# Mutating a minibinder against a Streptomyces GH3 protein

The target was a GH3 family domain-containing protein from Streptomyces melanogenes.

Target sequence: LSNTAGERLRDAHVLRALTTALAGGGLELRNTACRVRRDGRGTPAYEFALAPHTPWTDDETDRFLGRLDRALGDESPGYRRARAERRLGAPTALRLPADAFARDWQESVAGGIRPTQVKDRLFRQDPAQWRRLTGRTPE

Starting minibinder: MSEEERKYLKEYNYLAAFIKFFLQGYSDSISSEEVLESFSLKETRIMMDATKDLAEKEEDEVFKEMLEDFYEAAEKRYAELEKEEQQ

Co-folded model of the target and the binder:
């Protein structure tokens, strides 16, 4: 459960919303994770690290994010309210190579984490884990 | 095609896509039981139909087993929801 501004998003809410947003554009995604971005002056917002099988265009990404925002609100009334009341900003994306999650997994295992302890997690709020996955993307 | 059939196919296709997405990426970190809490009785029935169809066509034995395990979880959830509806 992720709750920064009253959205109370469960993993299932986000997975359902992602499925809706992908289907709406005929898009395929190999893997994704998200966190609440709180850096800077802006309102906090969900940031999604996206690893599509084939790179998405800027337009596809922007339309996907619009569909995702609506779908999250449909899944969670708290998310809809937080967005309407501007307690959360619109979701943003970091586009990653298709193998980014596989590479992150391999690096974790090489660093001594047992393979059975390494899991793909949807919510990745820990900054060190986010930096390993995304390669420290500019704001 | 009837309106009912069109609506069923739309929901079926959505839920089949959800099942594949969930099992491919997240089933190790989120239990099937937890994710099934977010679906209605009707949706759970459709998920059982879709999961059975996906498993019959699946060529990868590991993913096929994952589909079969999800089907069992969906069956249990369906029974729970039926019981709750009677109360």
């Amino acid at each position: 459960l992720s709750n920064t501004a009253g959205e109370r998003l469960r993993d299932a809410h986000v997975l359902r919303a992602l499925t809706t947003a992908l289907a709406g554009g005929g898009l395929e995604l190999r893997n994704t994770a998200c966190r609440v971005r709180r850096d800077g002056r802006g309102t906090p917002a969900y940031e999604f690290a996206l690893a599509p099988h084939t790179p998405w265009t800027d337009d596809e990404t922007d339309r996907f994010l619009g569909r995702l925002d609506r779908a999250l609100g449909d899944e969670s009334p708290g998310y809809r309210r937080a967005r309407a009341e501007r307690r959360l900003g619109a979701p943003t994306a970091l586009r990653l190579p298709a193998d980014a999650f596989a590479r992150d997994w391999q690096e974790s295992v090489a660093g001594g984490i047992r393979p059975t302890q390494v899991k793909d997690r949807l919510f990745r709020q820990d900054p060190a884990q986010w930096r390993r996955l995304t390669g420290r993307t500019p704001e | 095609m009837s309106e009912e059939e069109r609506k069923y196919l739309k929901e079926y296709n959505y839920l089949a896509a959800f099942i594949k997405f969930f099992l491919q990426g997240y089933s190790d970190s989120i239990s099937s039981e937890e994710v099934l809490e977010s679906f209605s009785l009707k949706e759970t029935r459709i998920m059982m139909d879709a999961t059975k169809d996906l498993a019959e066509k699946e060529e990868d034995e590991v993913f096929k087993e994952m589909l079969e395990d999800f089907y069992e979880a969906a069956e249990k959830r369906y029974a729970e929801l039926e019981k709750e509806e009677q109360q």

All structures and binding effects described here were inferred by computation, not observed in experiments.

## The binder's first two helices

The first mutant combined A17P and E34D. The binder's A17, in helix 1, only grazed target T19, and its E34, in helix 2, had no steady partner. The pair sharply reduced predicted binding relative to the parent sequence, and no reliable complex emerged. Proline lacks the backbone NH that a helix needs, so it may have distorted helix 1, though the two mutations were not separated.

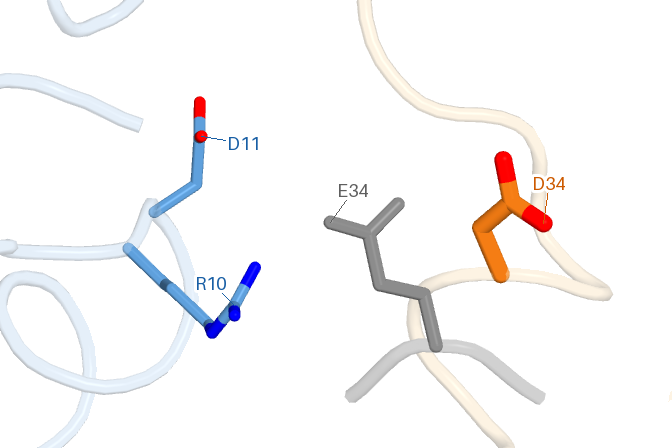
E34D near target R10 and D11, with the old side chain in gray, the new one in orange and target residues in blue. These views use one predicted model apiece and draw its polar contacts as dashes; the description keeps to bonds found in a majority of the models.

Next came S29P and E37A. The binder's S29, at the end of helix 1, hydrogen-bonded to the backbone of target D120, while its E37 made no lasting contact. In the prediction, this mutant performed far worse than the parent sequence. Its placement was uncertain, perhaps because proline cannot donate serine's hydrogen bond and restricts the backbone.

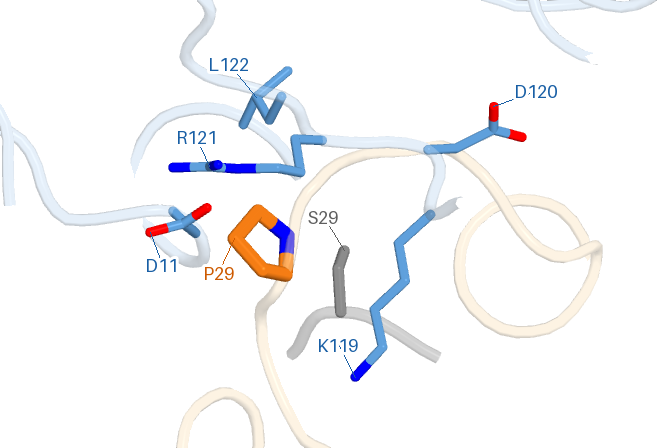
S29P, overlaid on the parent's pose, with target D11 and K119 to L122.

F21I, E34Y and F39L were tried together. The binder's F21 lay against target L15, L18 and L22, its loop residue F39 rested on target R16, and its E34 had no regular contact. The mutant looked like a much weaker binder computationally and had no clear docking position. Trading two broad rings for smaller side chains plausibly left the interface underpacked.

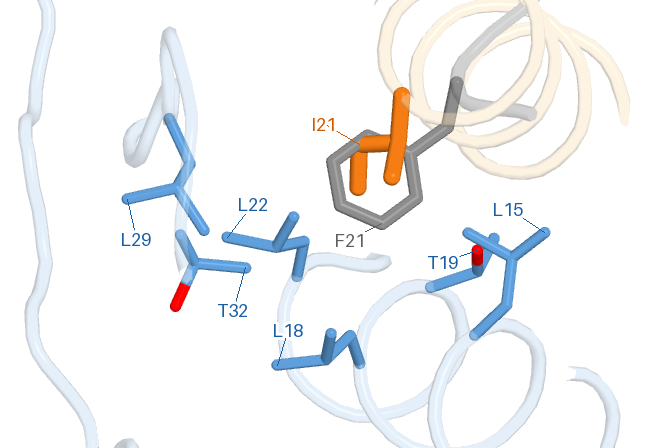
F21I among target L15, L18, T19, L22, L29 and T32.

Another mutant carried Y26R and S38P. The binder's Y26 packed against target L15 and L122 and hydrogen-bonded to N31 and the T32 backbone. Binder S38 used its own backbone to hydrogen-bond to target R16. The predicted advantage went heavily to the parent sequence, and the mutant could not be placed confidently. A charge between leucines and a proline in helix 2 were both plausible causes.

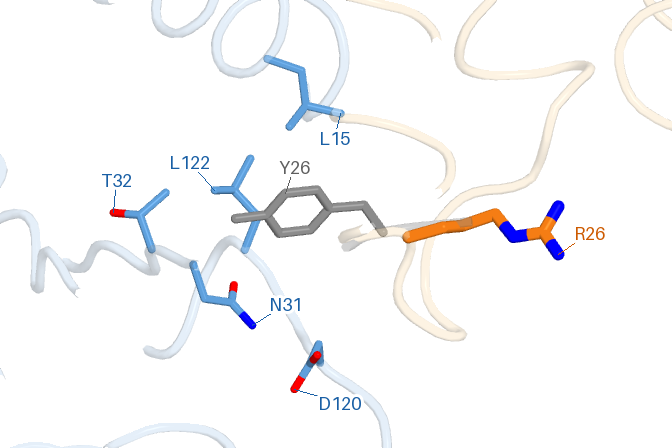
Y26R, overlaid on the parent's pose, with target L15, N31, T32, D120 and L122.

F18L changed a single helix 1 residue, whose ring lay across target L15, R16 and T19. With leucine installed, the design was expected to be a far inferior binder, and no dependable pose was found. Leucine is also hydrophobic, so the position probably needed the size and flat face of the ring.

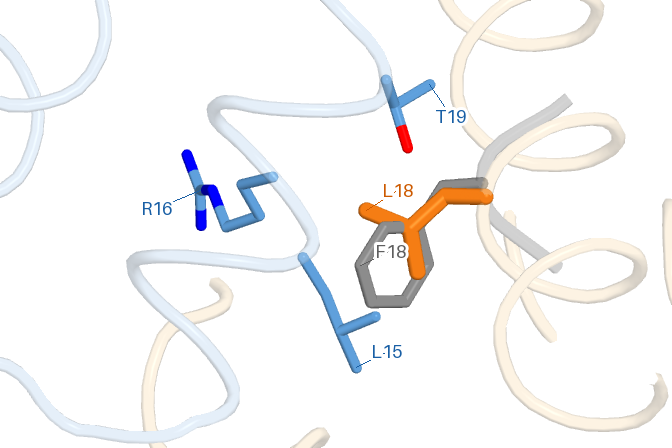
F18L beside target L15, R16 and T19.

Y26T and S38Q revisited the tyrosine that reached target L15, N31, T32 and L122, and the serine bonded to target R16. They greatly reduced modelled binding and left the complex undefined. Threonine was probably too short to span the two target leucines, although glutamine may have contributed.

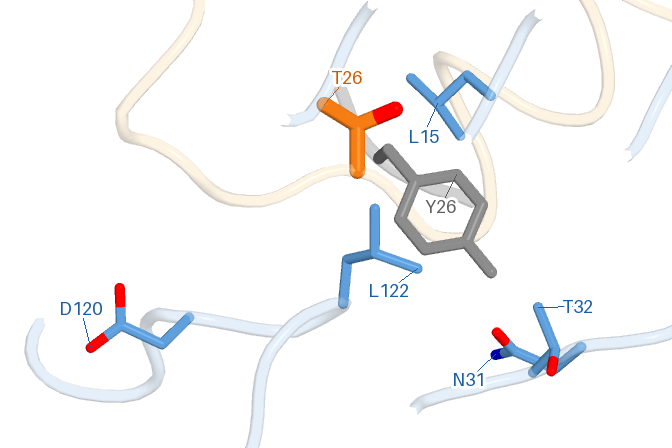
Y26T with target L15, N31, T32, D120 and L122.

F22L came paired with I30W. The binder's F22 just brushed target L15, and its I30, in the loop after helix 1, sat against target D11. This mutant was predicted to perform far worse than the parent sequence, with no convincing pose. Tryptophan may have crowded the loop, or losing the ring at 22 may have loosened the binder's own packing.

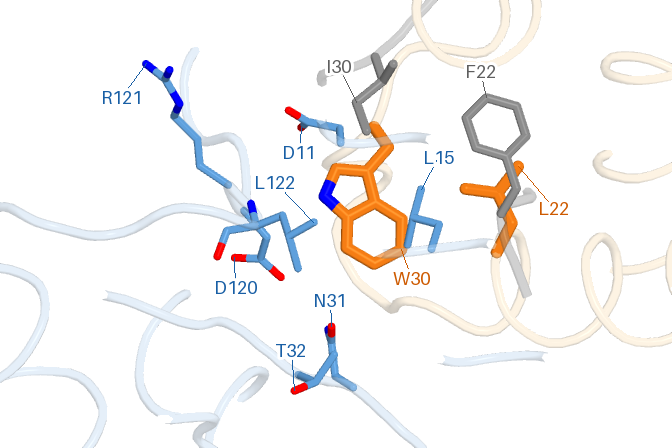
I30W and F22L near target D11, L15, N31, T32 and D120 to L122.

## Around the target's R16

F18M and E43M altered two binder neighbors of target R16. F18 covered it along with L15 and T19, and E43, in helix 3, formed a salt bridge with it. The mutant looked like a much poorer binder in the model and found no settled position. Methionine offers neither a ring nor a charge, and the earlier F18L result suggested that losing the ring could have been enough.

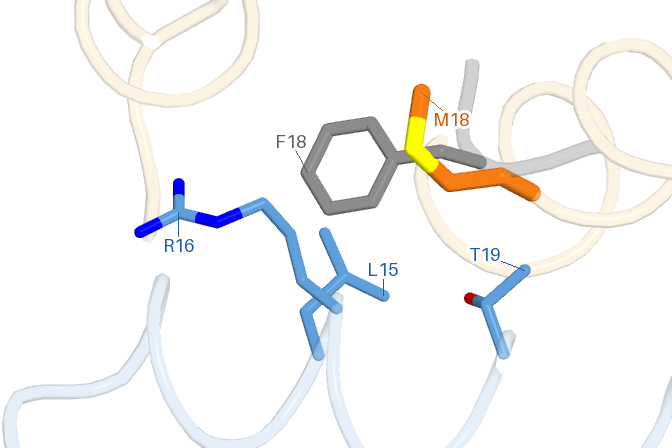
F18M beside target L15, R16 and T19.

F39H replaced the binder's loop phenylalanine that leaned on target R16. The computed comparison strongly favored the parent sequence, and the mutant lacked a trustworthy pose. Histidine is aromatic but smaller and more polar, so it probably made a poorer surface for arginine to lie against.

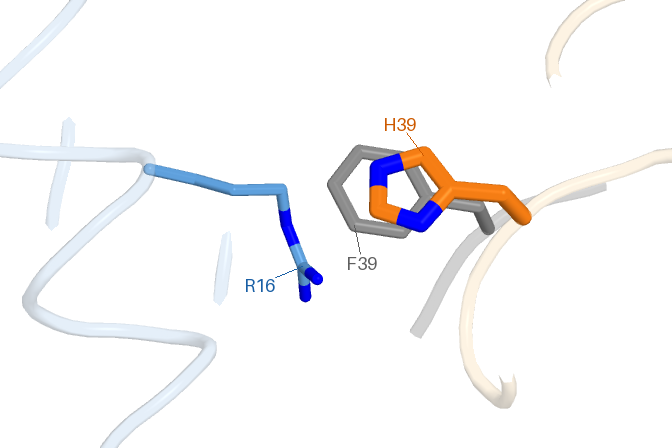
F39H next to target R16.

E34Q, S38E and F39V followed. The binder's E34 had no steady partner, while its S38 and F39 both met target R16. With all three installed, the design was predicted to be a far inferior binder. Binder E38 gained a salt bridge to target R16 and a hydrogen bond to H13, and binder I30 reached target L15. However, Q34 and V39 held no steady contacts, and the binder lost both V35's packing on target A12 and E43's salt bridge. The new polar contacts apparently could not make up for those losses.

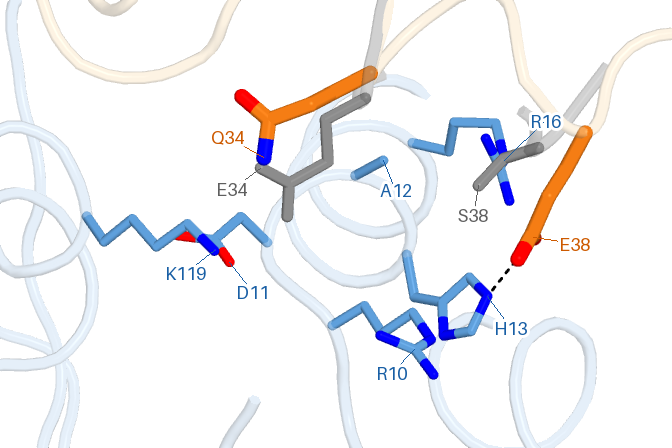
S38E and E34Q near target R10 to H13, R16 and K119.

## The end of helix 1

G25R and Y26F changed adjacent binder residues. G25 hardly touched target D120, while Y26 packed on target L15 and L122 and hydrogen-bonded to N31 and T32. The pair improved predicted binding and became the new parent sequence. Binder R25 packed on target N31 and hydrogen-bonded to the R30 backbone, despite the like charge nearby. Binder F26 nestled against target L15, D120, R121 and L122. Tyrosine's hydrogen bonds thus seemed dispensable, and replacing glycine may also have steadied the helix, but neither mutation could take sole credit.

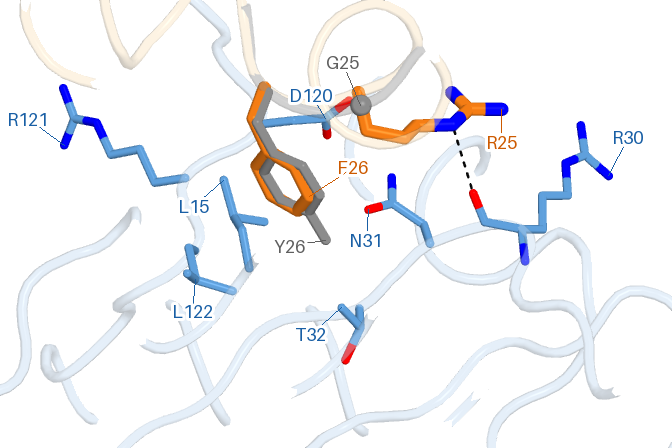
Y26F and G25R with target L15, R30 to T32 and D120 to L122.

D28K, S29A and I30L came next. Binder D28 skimmed target K119, binder S29 touched K119 and hydrogen-bonded to the D120 backbone, and binder I30 met target D11. In the model, the mutant performed far worse than the parent sequence. L30 kept the contact with target D11 and A29 packed on target R121, but K28 had no steady partner, and F26 lost touch with target D120. Removing serine's hydrogen bond may have loosened this edge, and lysine may have been repelled by target K119.

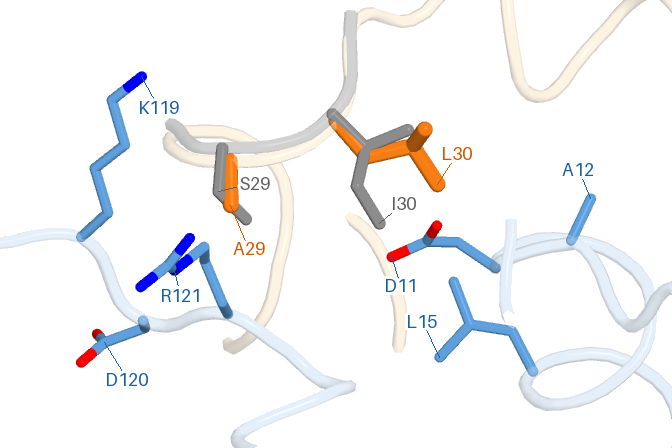
S29A and I30L near target D11, A12, L15 and K119 to R121.

The next mutant carried F18D, R25P and E34R. Binder F18 packed on target L15 and R16, binder R25 engaged target R30 and N31, and binder E34 sat near the like-charged target D11. It looked like a far weaker binder computationally, with no credible pose. Any benefit from reversing the charge at 34 was probably swamped by a charge in place of the ring and a proline in helix 1.

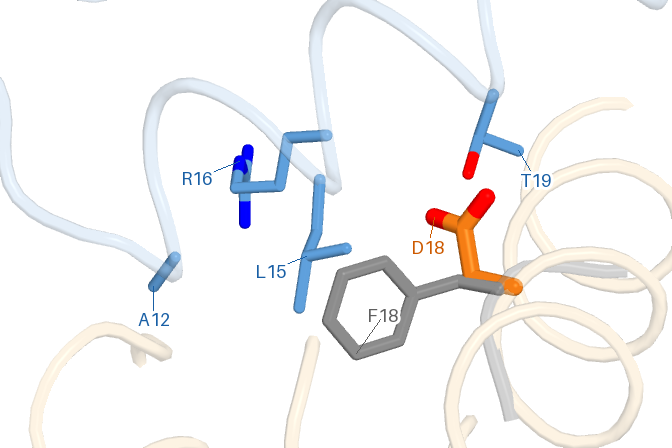
F18D, overlaid on the parent's pose, with target A12, L15, R16 and T19.

## Along the target helix from A12 to T20

Y14F was combined with E43A. The binder's Y14 packed on target T19 and T20 and hydrogen-bonded to the R16 backbone, while its E43 formed the salt bridge to R16. The prediction favored the parent sequence by a wide margin. Binder F14 still touched both threonines but lost the hydrogen bond, and A43 made no steady contact. Binder S38 picked up a hydrogen bond to target R16, which apparently did not offset the two lost polar links.

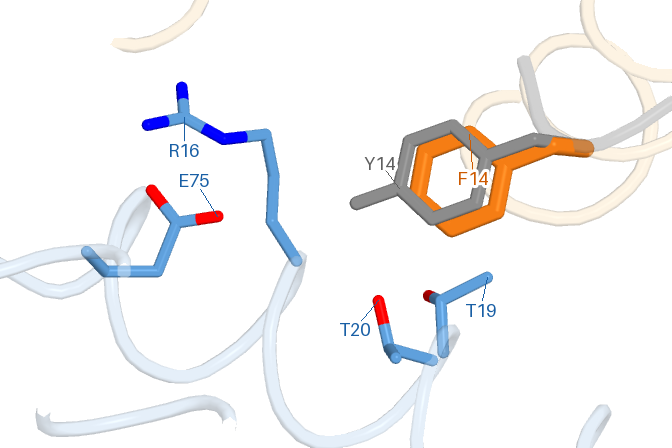
Y14F with target R16, T19, T20 and E75.

S38V replaced the helix 2 serine whose backbone hydrogen-bonded to target R16. With valine installed, the design was expected to be a superior binder, and it became the parent sequence. V38 kept that backbone bond and added packing against target A12, H13 and R16. A compact hydrophobic side chain seemed to fill space that serine had left open. The gain came even though binder E43 lost its salt bridge, suggesting that the bridge was not essential.

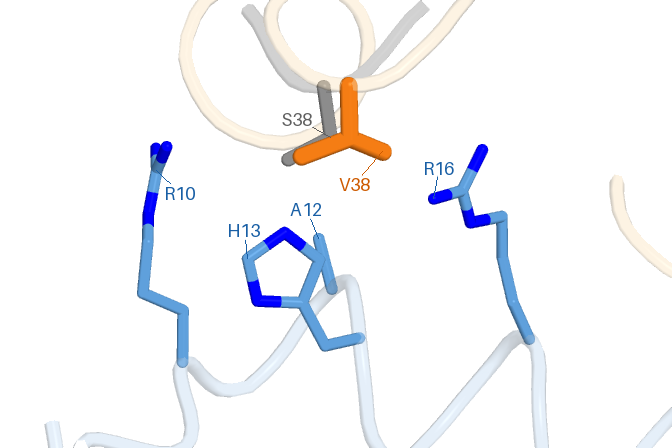
S38V near target R10, A12, H13 and R16.

Y14W, I19L and F22Y all fell in helix 1. Binder Y14 contacted target R16, T19 and T20, binder I19 had no steady target contact, and binder F22 grazed target L15. Together they improved predicted binding, and all three were carried forward. W14 packed on target R16 and T19 and hydrogen-bonded to T20, while L19 and Y22 stayed as peripheral as their predecessors. Binder S29 also reached target R121, and E43 regained its salt bridge. Tryptophan's larger ring and NH donor offered a plausible explanation, though it was never tested alone.

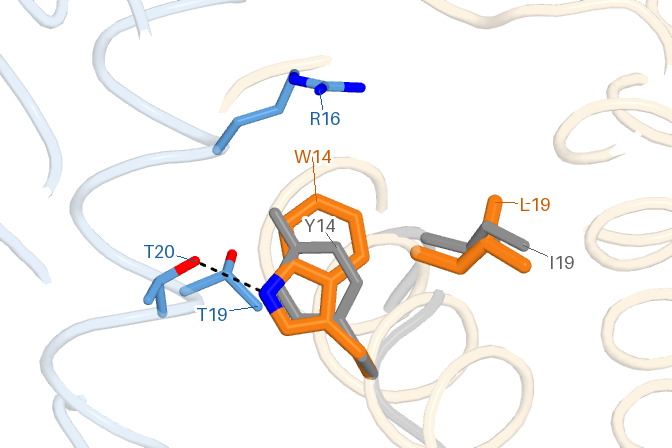
Y14W and I19L with target R16, T19 and T20.

## Across the hydrophobic face

F26V, V38W and F39D touched both sides of the interface. Binder F26 packed on target L15 and D120 to L122, binder V38 on target A12, H13 and R16, and binder F39 on R16. The mutant performed far worse than the parent sequence in the prediction and could not be docked with confidence. It removed two rings and put a bulky one where valine had fitted, any of which could have been responsible.

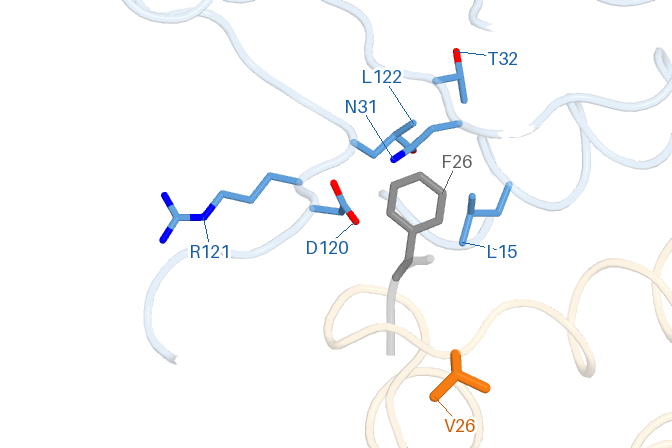
F26V, overlaid on the parent's pose, with target L15, N31, T32 and D120 to L122.

Y22D changed a binder residue that made only glancing contact with target L15. The mutant looked like a much worse binder in the model. D22 packed on target L15 and hydrogen-bonded to T19, and binder I30 reached target A12, but binder F21 lost its contact with L15. Placing a charge beside leucine was probably costly, and the ring may have supported neighboring binder side chains.

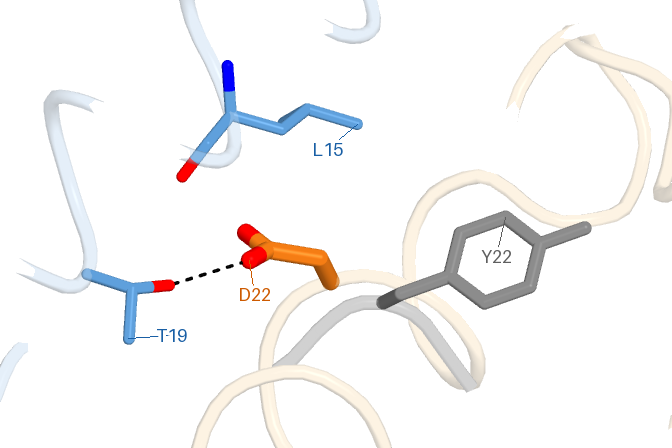
Y22D beside target L15 and T19.

R25L replaced the binder arginine that packed on target N31 and hydrogen-bonded to the backbone of the like-charged R30. The predicted result was a tie, so the parent sequence kept its arginine. L25 packed on target R30 and N31, and binder F21 gained contact with target L22. Losing the hydrogen bond may have been balanced by better packing and less repulsion.

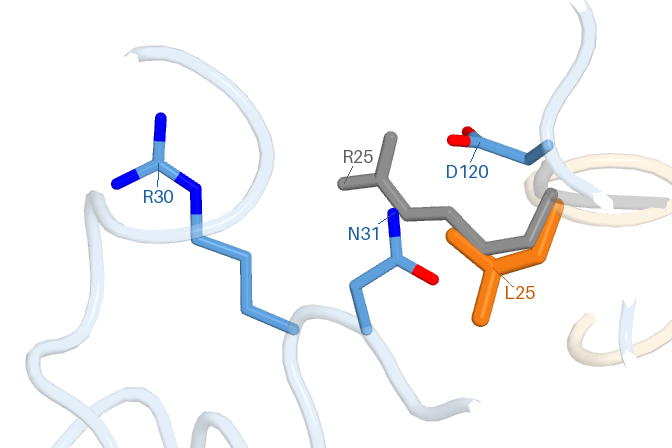
R25L with target R30, N31 and D120.

## What the target wants

The best design carried Y14W, I19L, F22Y, G25R, Y26F and S38V. It was predicted to bind far better than the starting design, with a confidently modelled interface.

Final sequence: MSEEERKYLKEYNWLAAFLKFYLQRFSDSISSEEVLEVFSLKETRIMMDATKDLAEKEEDEVFKEMLEDFYEAAEKRYAELEKEEQQ

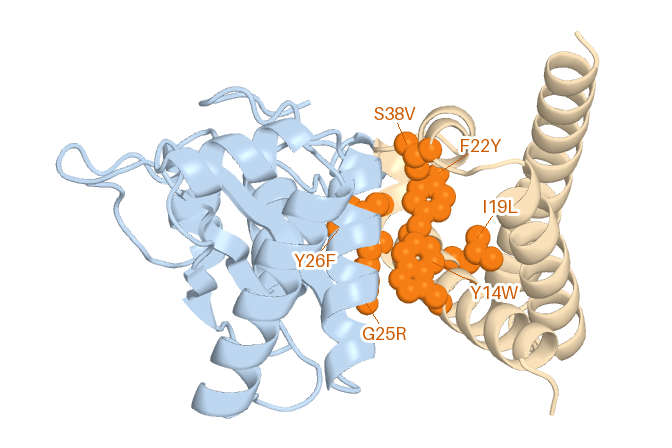
The final complex, with the target in pale blue, the binder in pale orange and side chains that differ from the start as orange spheres.

The predictions favored an aromatic face on binder helix 1, with F18, F21 and F26 surrounding target L15, and a ring able to donate a hydrogen bond at position 14, near target T19 and T20. Around target R16, they favored compact V38 and aromatic F39, with E43 as a seemingly optional salt bridge. At the edge, the best design kept S29 bonded to the target's D120 backbone and I30 against target D11 and L15. Binder position 25 accepted arginine or leucine, while position 22 fared best with a ring despite its slight contact.

The predictions argued against shrinking the aromatic residues or placing charges among them. Mutants with helix prolines, or tryptophan at binder position 30 or 38, also fared poorly, though always alongside other changes. The clearest single-mutation evidence supported keeping F18 and F39, avoiding aspartate at 22 and choosing valine at 38.